# Substitutions in a minibinder against an aldolase/citrate lyase family protein

The target was an aldolase/citrate lyase family protein from an uncultured Campylobacter species, possibly a single domain of it. Its site combined a helical surface with neighboring strands and loops. The structures and binding effects described here came from computational prediction and are presumably sensible estimates, but none was measured.

Target sequence: MNINEFEMIDVLKRLKNEYGVFELKAEFEAEGSRMEEMMRLRDIANRADLPIILKIGGAEAVTDIYNGIILGVEGLIAPMVETPYAVYKYLGVIENLINPDNRDYIDFAINIETKTAVENIDEILKLEKISLLRSITFGRSDFAQSCGLAKKNVDNEKIL

Starting 64-residue minibinder: MSEEKAKEILEALKAILAALEAGEEKVKPKVGEGPFSLSRRTLLPDTDGPKIYQDSPIEMTVDL

Predicted complex (target, then binder):
């Protein structure tokens, strides 16, 4: 590692411990990232005790999923899943590509970031195999503004 | 990674840290369209299915 990479680790530790940063969200298609750079990022994240969640190129991006397994990422996130059908397809890929014995070591996730996704959330949560997903994340800042979710103020719920 | 790329990322991370130290509640530094971002989210209580998180107002993109 070079001096700038060592300093990254220190800055990331401060962001984690002092400001609530809990993971790196990475993707291959943005800005031409390569496996070599992603492997270095993996080492830096490990030294900062931060997991990586990999955003795949689509619900059925087999190559990205395979590379995520090689990198040993803690999570996979499917973009652009706004309908029950899109989520159903992602769940199908998890079942077909990931051995059942290995599924517990990878957090499969989606983000709810659009009004369409919110309107469908109840149906998405009722999918038979929805338990294959470990997490769903709401994009509060942009999401609340576009959808007027102020009356559903989840920040006021007790979180222990 | 190259020393030049590492320096670019480090400068972006330092800018994010400085903004947070200044007490900015919404930090969206424009750091280019990098291959990763930093997540800050809160776990919401009591789901029978997947864990449900709410993202912080801080979404950070760092250029590689």
């Amino acid at each position: 590692m070079n001096i700038n990479e060592f300093e990254m680790i220190d800055v990331l530790k401060r962001l984690k411990n002092e400001y609530g940063v809990f993971e790196l969200k990475a993707e291959f298609e943005a800005e031409g990232s390569r496996m070599e750079e992603m492997m270095r990022l993996r080492d830096i994240a490990n030294r900062a005790d931060l997991p990586i969640i990999l955003k795949i190129g689509g619900a059925e991006a087999v190559t990205d999923i395979y590379n995520g397994i090689i990198l040993g990422v803690e999570g996979l996130i499917a973009p652009m899943v706004e309908t029950p059908y899109a989520v159903y397809k992602y769940l199908g890929v998890i079942e077909n590509l990931i051995n059942p014995d290995n599924r517990d070591y990878i957090d499969f996730a989606i983000n709810i970031e659009t009004k369409t996704a919110v309107e469908n959330i109840d149906e998405i949560l009722k999918l038979e195999k929805i338990s294959l997903l470990r997490s769903i994340t709401f994009g509060r800042s942009d999401f609340a503004q576009s959808c007027g979710l102020a009356k559903k103020n989840v920040d006021n719920e007790k979180i222990l | 990674m190259s020393e030049e790329k590492a320096k670019e990322i480090l400068e972006a991370l330092k800018a994010i840290l400085a903004a947070l130290e200044a007490g900015e509640e919404k930090v969206k530094p424009k750091v280019g369209e990098g291959p990763f971002s930093l997540s800050r989210r809160t776990l919401l209580p009591d789901t029978d299915g997947p864990k449900i998180y709410q993202d912080s107002p801080i979404e950070m993109t760092v250029d590689l």

The binder's first helix lay against target Met8, Val11 and Leu15. Its first strand paired with the target backbone around Glu23, and its second with the backbone around Ile136. Each mutant was made from the best design so far, called the reference, and compared with it. Substitutions were carried forward only where stated.

## The helix and first strand

Leu10 to Val in the helix, with Pro57 to His in a loop, left predicted affinity about the same. Although the pose shifted, valine kept leucine's contacts with target Asn4, Glu7 and Met8. Neither residue at position 57 engaged the target steadily.

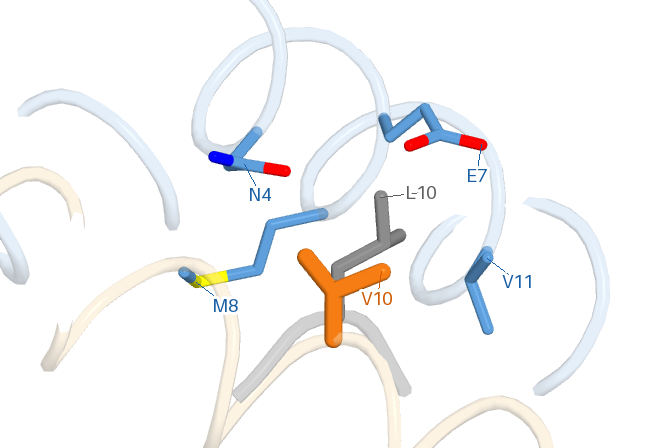
Leu10 to Val near target Asn4, Glu7 and Met8, with the old side chain gray, the new one orange and target residues blue. These views use one predicted model apiece and draw its polar contacts as dashes; the discussion ignores those that don't recur across predictions.

Leu38 to Phe and Leu43 to Arg, both in the first strand, made little difference to predicted binding. The larger ring retained target Val21 and Leu24 and reached Leu12 and Leu15, while binder Ser39 lost a backbone hydrogen bond to target Phe22. Position 43 had no lasting contact either way.

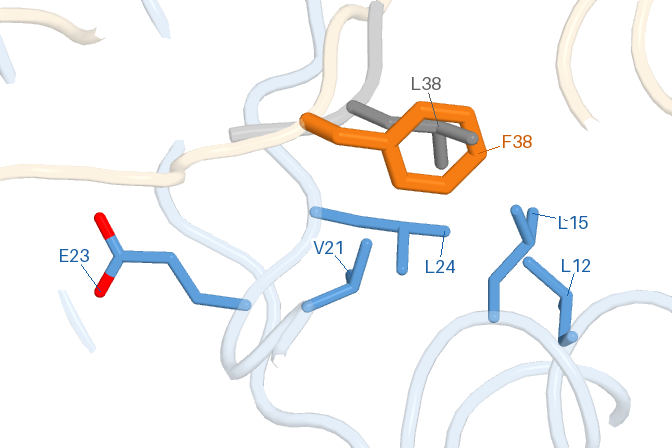
Leu38 to Phe among target Leu12, Leu15, Val21 and Leu24.

Pro45 to Glu in the first strand, with Leu64 to Tyr at the C-terminus, was predicted to bind better and became the reference. Proline had only grazed target Lys158, whereas glutamate lay against target Leu149 and formed a salt bridge with Lys152. Binder Lys5 also gained a salt bridge to target Glu37, and position 64 remained without a steady partner. Charge pairing plausibly helped, but neither substitution was tested alone.

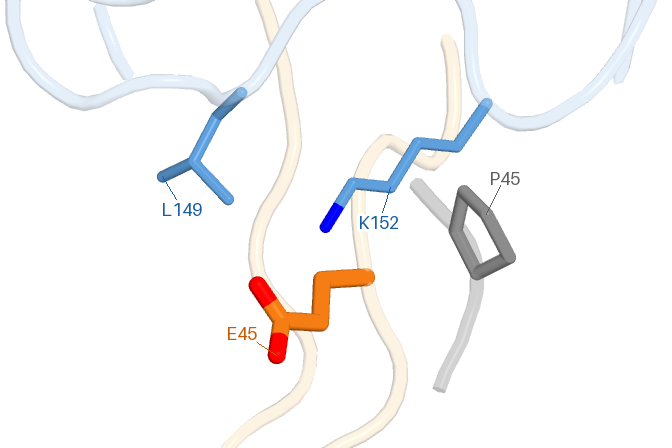
Pro45 to Glu beside target Leu149 and Lys152, with the old binder superimposed on the new pose.

Pro35 to Ile, just before the first strand, and Asp46 to Glu, within it, left predicted affinity essentially level. Pro35 had brushed target Lys25, Ala26 and Glu27, and isoleucine formed a backbone hydrogen bond with Glu27. Position 46 stayed unengaged, and the loss of contacts made by binder Lys5 and Ile52 may have offset any gain.

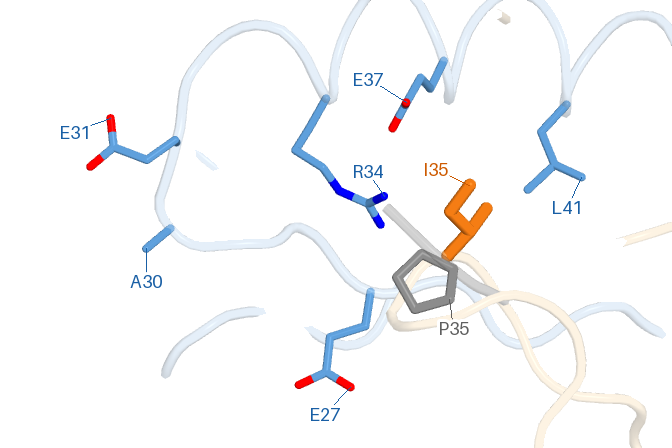
Pro35 to Ile near target Glu27, Ala30 and Glu31.

## The helix face and adjoining hydrophobic patch

Ile9 to Val in the helix had no clear effect on predicted binding. Both side chains touched target Met8, suggesting that isoleucine's extra carbon was dispensable.

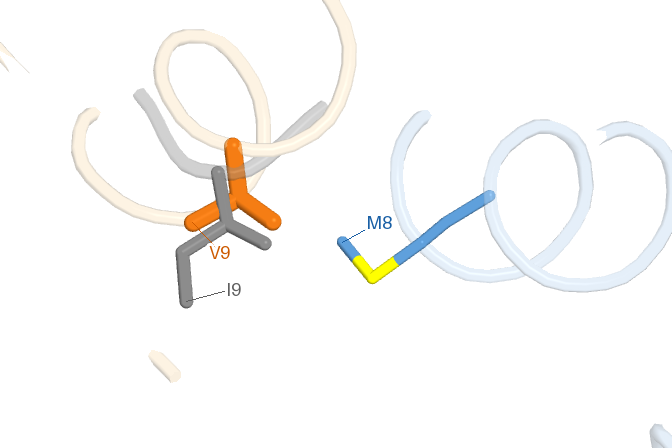
Ile9 to Val beside target Met8.

Lys5 to Glu, also in the helix, was predicted to bind about as well as the reference. It replaced a salt bridge to target Glu37 with neighboring negative charges. Such a pairing is normally unfavorable, so the bridge may have contributed little.

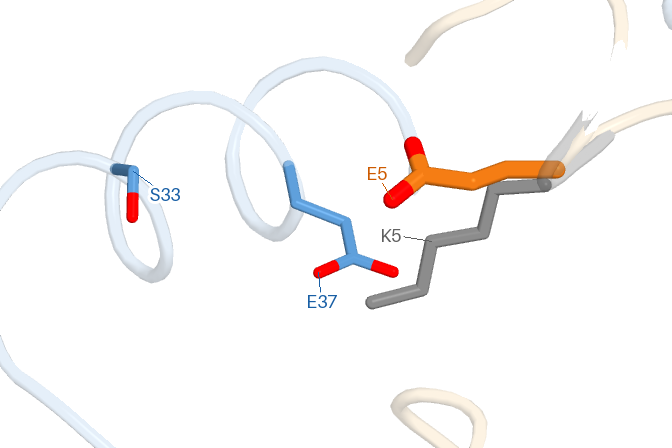
Lys5 to Glu near target Ser33 and Glu37.

Leu20 to Trp in the helix and Phe36 to Tyr in the first strand were together predicted to destabilize the complex. Tryptophan added target Leu15 and Val21 to leucine's contact with Tyr19, while tyrosine kept target Ala26 and Leu41 but lost Leu24. A hydroxyl may have suited this nonpolar patch poorly, although tryptophan's bulk could equally have been responsible.

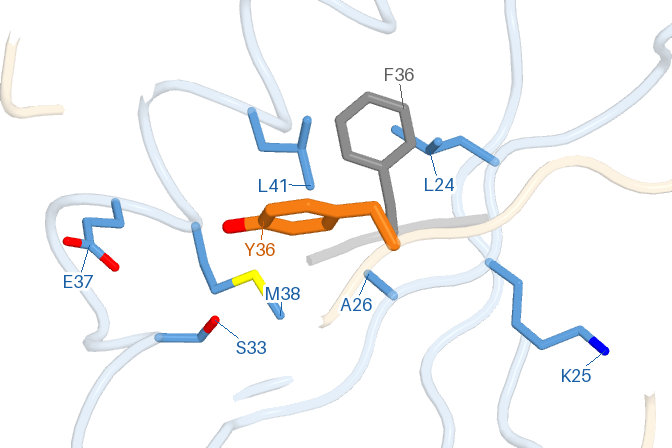
Phe36 to Tyr among target Leu24, Ala26 and Leu41.

With Phe36 to Met alone, predicted affinity fell. Methionine still reached target Leu24 and Leu41 but lost Ala26, and binder Lys5 lost its salt bridge. A flexible chain probably filled the patch less well than the flat, nonpolar ring.

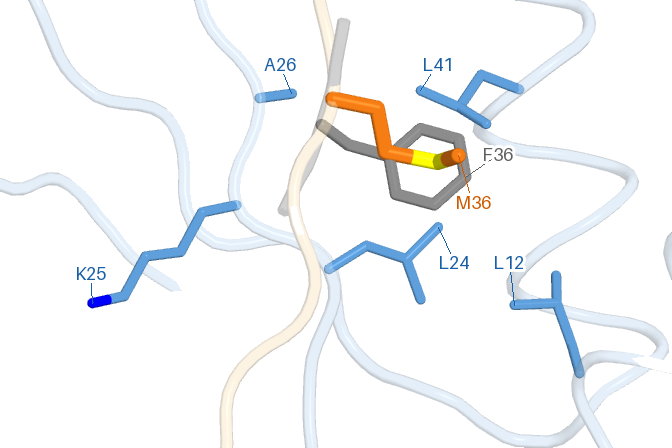
Phe36 to Met among target Leu24, Ala26 and Leu41.

The helix mutant combining Leu10 to Val and Leu13 to Val was expected to reduce affinity. Position 10 lost target Glu7, and position 13 exchanged target Met8 and Leu12 for Val11. Because Val10 had been tolerated earlier, shortening Leu13 was the likelier cause, though paired valines, which favor helices less than leucines, might have acted jointly.

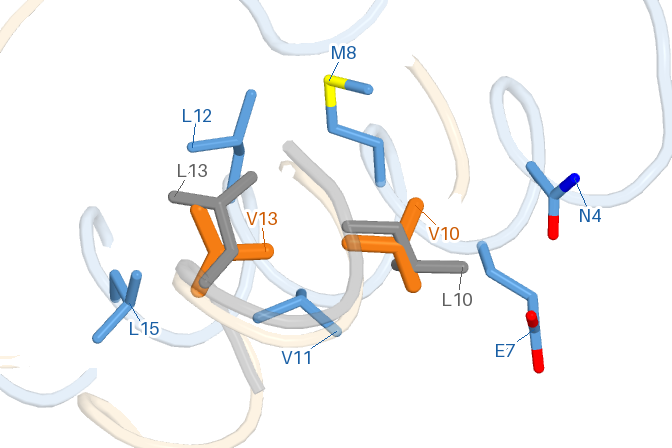
Leu10 to Val and Leu13 to Val facing target Glu7, Met8, Val11 and Leu12.

## The strands and interface periphery

Asp55 to Ala in the second strand left predicted binding much as it was. Contact with target Thr137 disappeared, but the backbone hydrogen bond to target Phe138 persisted, consistent with a position that worked mainly through its main chain.

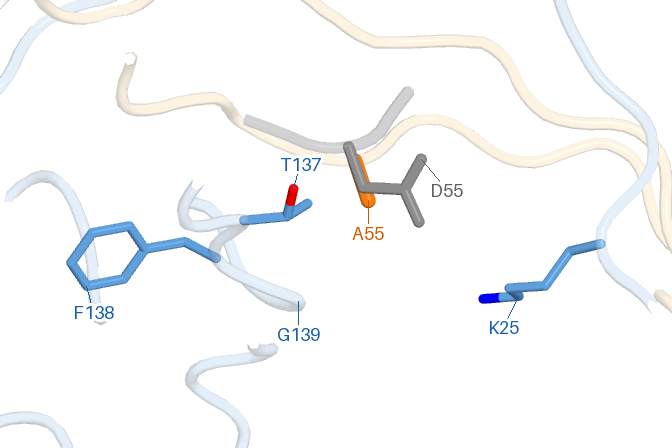
Asp55 to Ala near target Thr137 and Phe138.

Lys26 to Pro, in the loop after the helix, was predicted to stabilize the complex and was carried forward. Neither residue contacted the target steadily. Elsewhere, binder Arg40 lost a hydrogen bond to target Tyr19, and binder Tyr53 parted from target Thr137. The contacts did not explain the gain, though proline may have stiffened the loop.

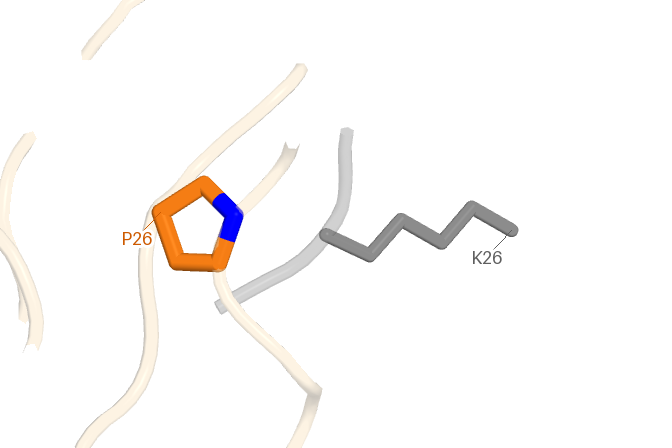
Lys26 to Pro, with no target residue near enough to be drawn.

Predicted binding was weaker after Leu43 to Ala in the first strand. Leucine had only skimmed target Asn153, alanine made no steady contact, and binder Glu45 lost its contact with target Leu149. Since arginine had been tolerated here in a double mutant, a long side chain may have supported the strand indirectly.

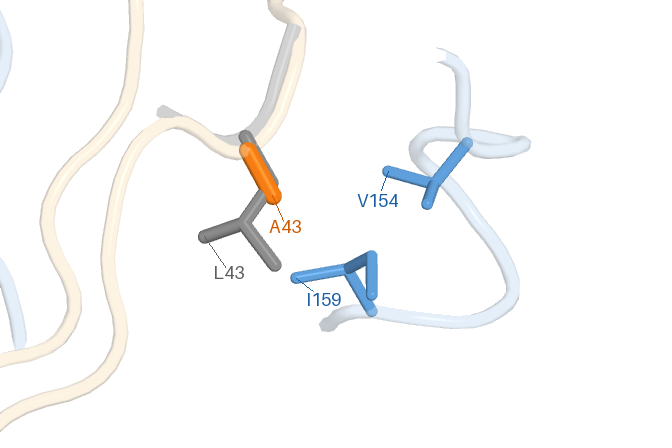
Leu43 to Ala near target Val154 and Ile159.

Lys5 to Glu was tried again, now with Pro26 present, and predicted affinity rose, making this mutant the reference. As before, the salt bridge to target Glu37 gave way to adjacent like charges. Binder Tyr53 regained target Thr137, while binder Arg40 lost target Gly20. These changes offered no clear explanation, and the substitution's effect seemed to depend on its background.

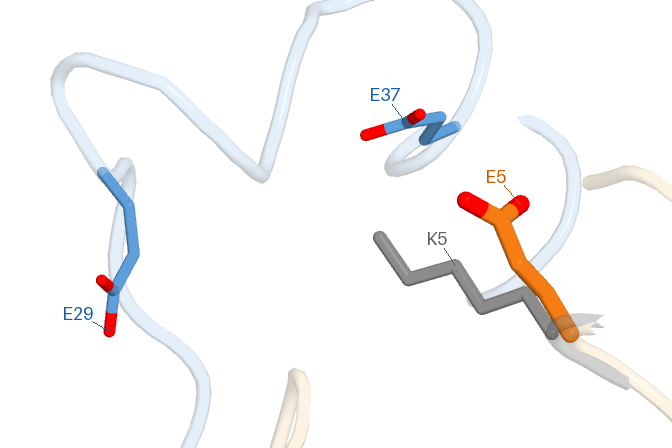
Lys5 to Glu near target Glu29 and Glu37.

## Side-chain packing along the strands and helix

Ile52 to Phe in the second strand was predicted to bind worse. The ring kept target Leu125, Phe138 and Leu149 and added Ile136. Nearby, binder Asp55 gained a salt bridge to target Lys25, but binder Tyr53 lost target Thr137. This hydrophobic pocket may have fitted the smaller, branched isoleucine more comfortably.

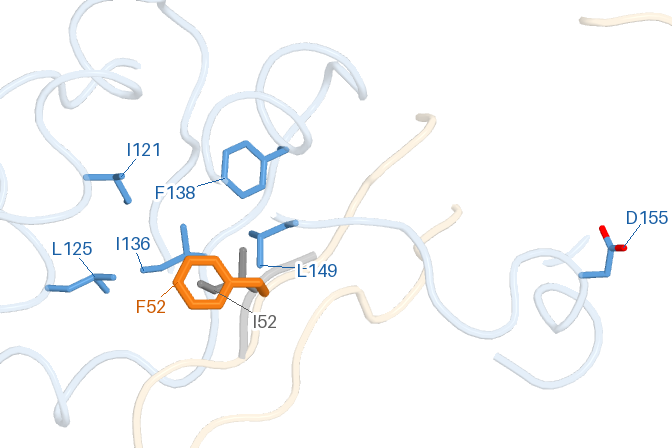
Ile52 to Phe among target Leu125, Ile136, Phe138 and Leu149.

Ser39 to Val and Gln54 to Val, one in each strand, lowered predicted affinity. Val39 preserved backbone pairing and reached target Lys25 but could not make serine's side-chain hydrogen bond to target Glu23. Val54 still touched target Arg140 but lacked glutamine's hydrogen bonds to the backbone of target Phe138 and Ser141. Either polar loss could have mattered.

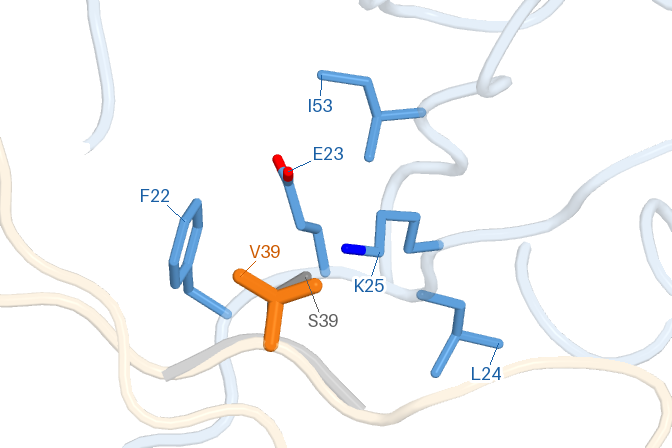
Ser39 to Val beside target Phe22, Glu23 and Lys25.

With Leu17 to Gln and Leu20 to Tyr in the helix, predicted binding was far weaker. Leu17 had nestled among target Val11, Arg14, Leu15 and Tyr19, of which glutamine retained only Val11. Tyr20 kept target Tyr19 and added Leu15. A polar amide in a largely hydrophobic site was a likely cause, but both mutants with an aromatic residue at position 20 fared worse, so that substitution may have contributed.

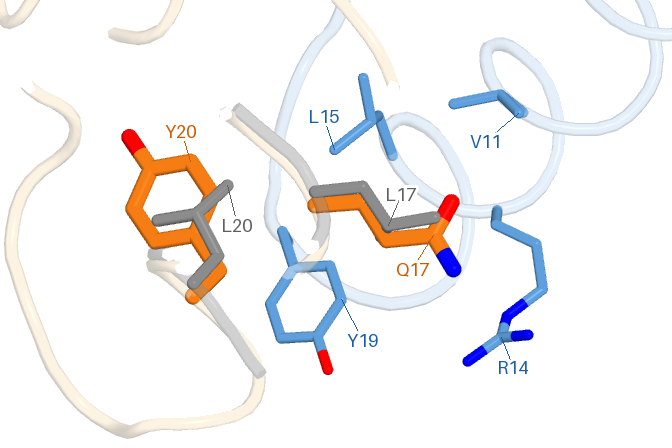
Leu17 to Gln and Leu20 to Tyr facing target Val11, Arg14, Leu15 and Tyr19.

## The whole interface

The best design carried Lys5 to Glu, Lys26 to Pro, Pro45 to Glu and Leu64 to Tyr. It was predicted to bind far better than the starting design, and its interface was modelled with confidence.

Final sequence: MSEEEAKEILEALKAILAALEAGEEPVKPKVGEGPFSLSRRTLLEDTDGPKIYQDSPIEMTVDY

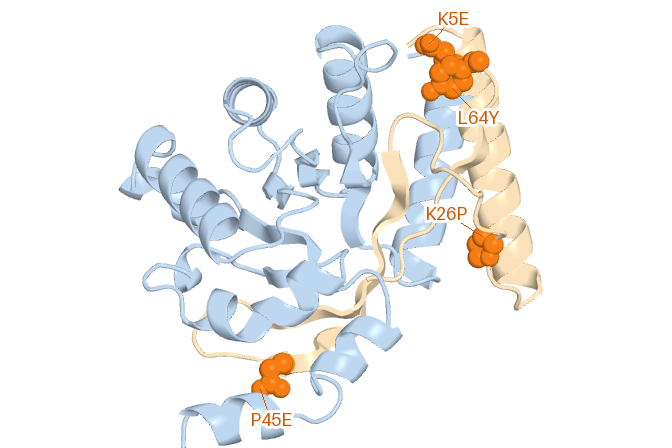
The final complex, with the target pale blue, the binder pale orange and side chains that differ from the start as orange spheres.

The predictions favored a binder helix presenting leucines at positions 10, 13, 17 and 20 to the target's helical surface, flanked by binder Lys14 and Glu21 pairing with target Glu7 and Arg14. On the binder's strands, they favored backbone pairing supported by Phe36 and Ile52 in hydrophobic sites, hydrogen-bonding side chains at Ser39 and Gln54, and a residue longer than alanine at position 43.

At the binder's periphery, the predictions favored Pro26, Glu5 alongside it, and the combination of Glu45 and Tyr64, although the Glu45 salt bridge was absent from the final model. They disfavored mutants that shortened or added polarity to the central hydrophobic side chains, removed the strands' side-chain hydrogen bonds, or placed aromatic rings at binder positions 20 or 52, even when those rings reached more of the target.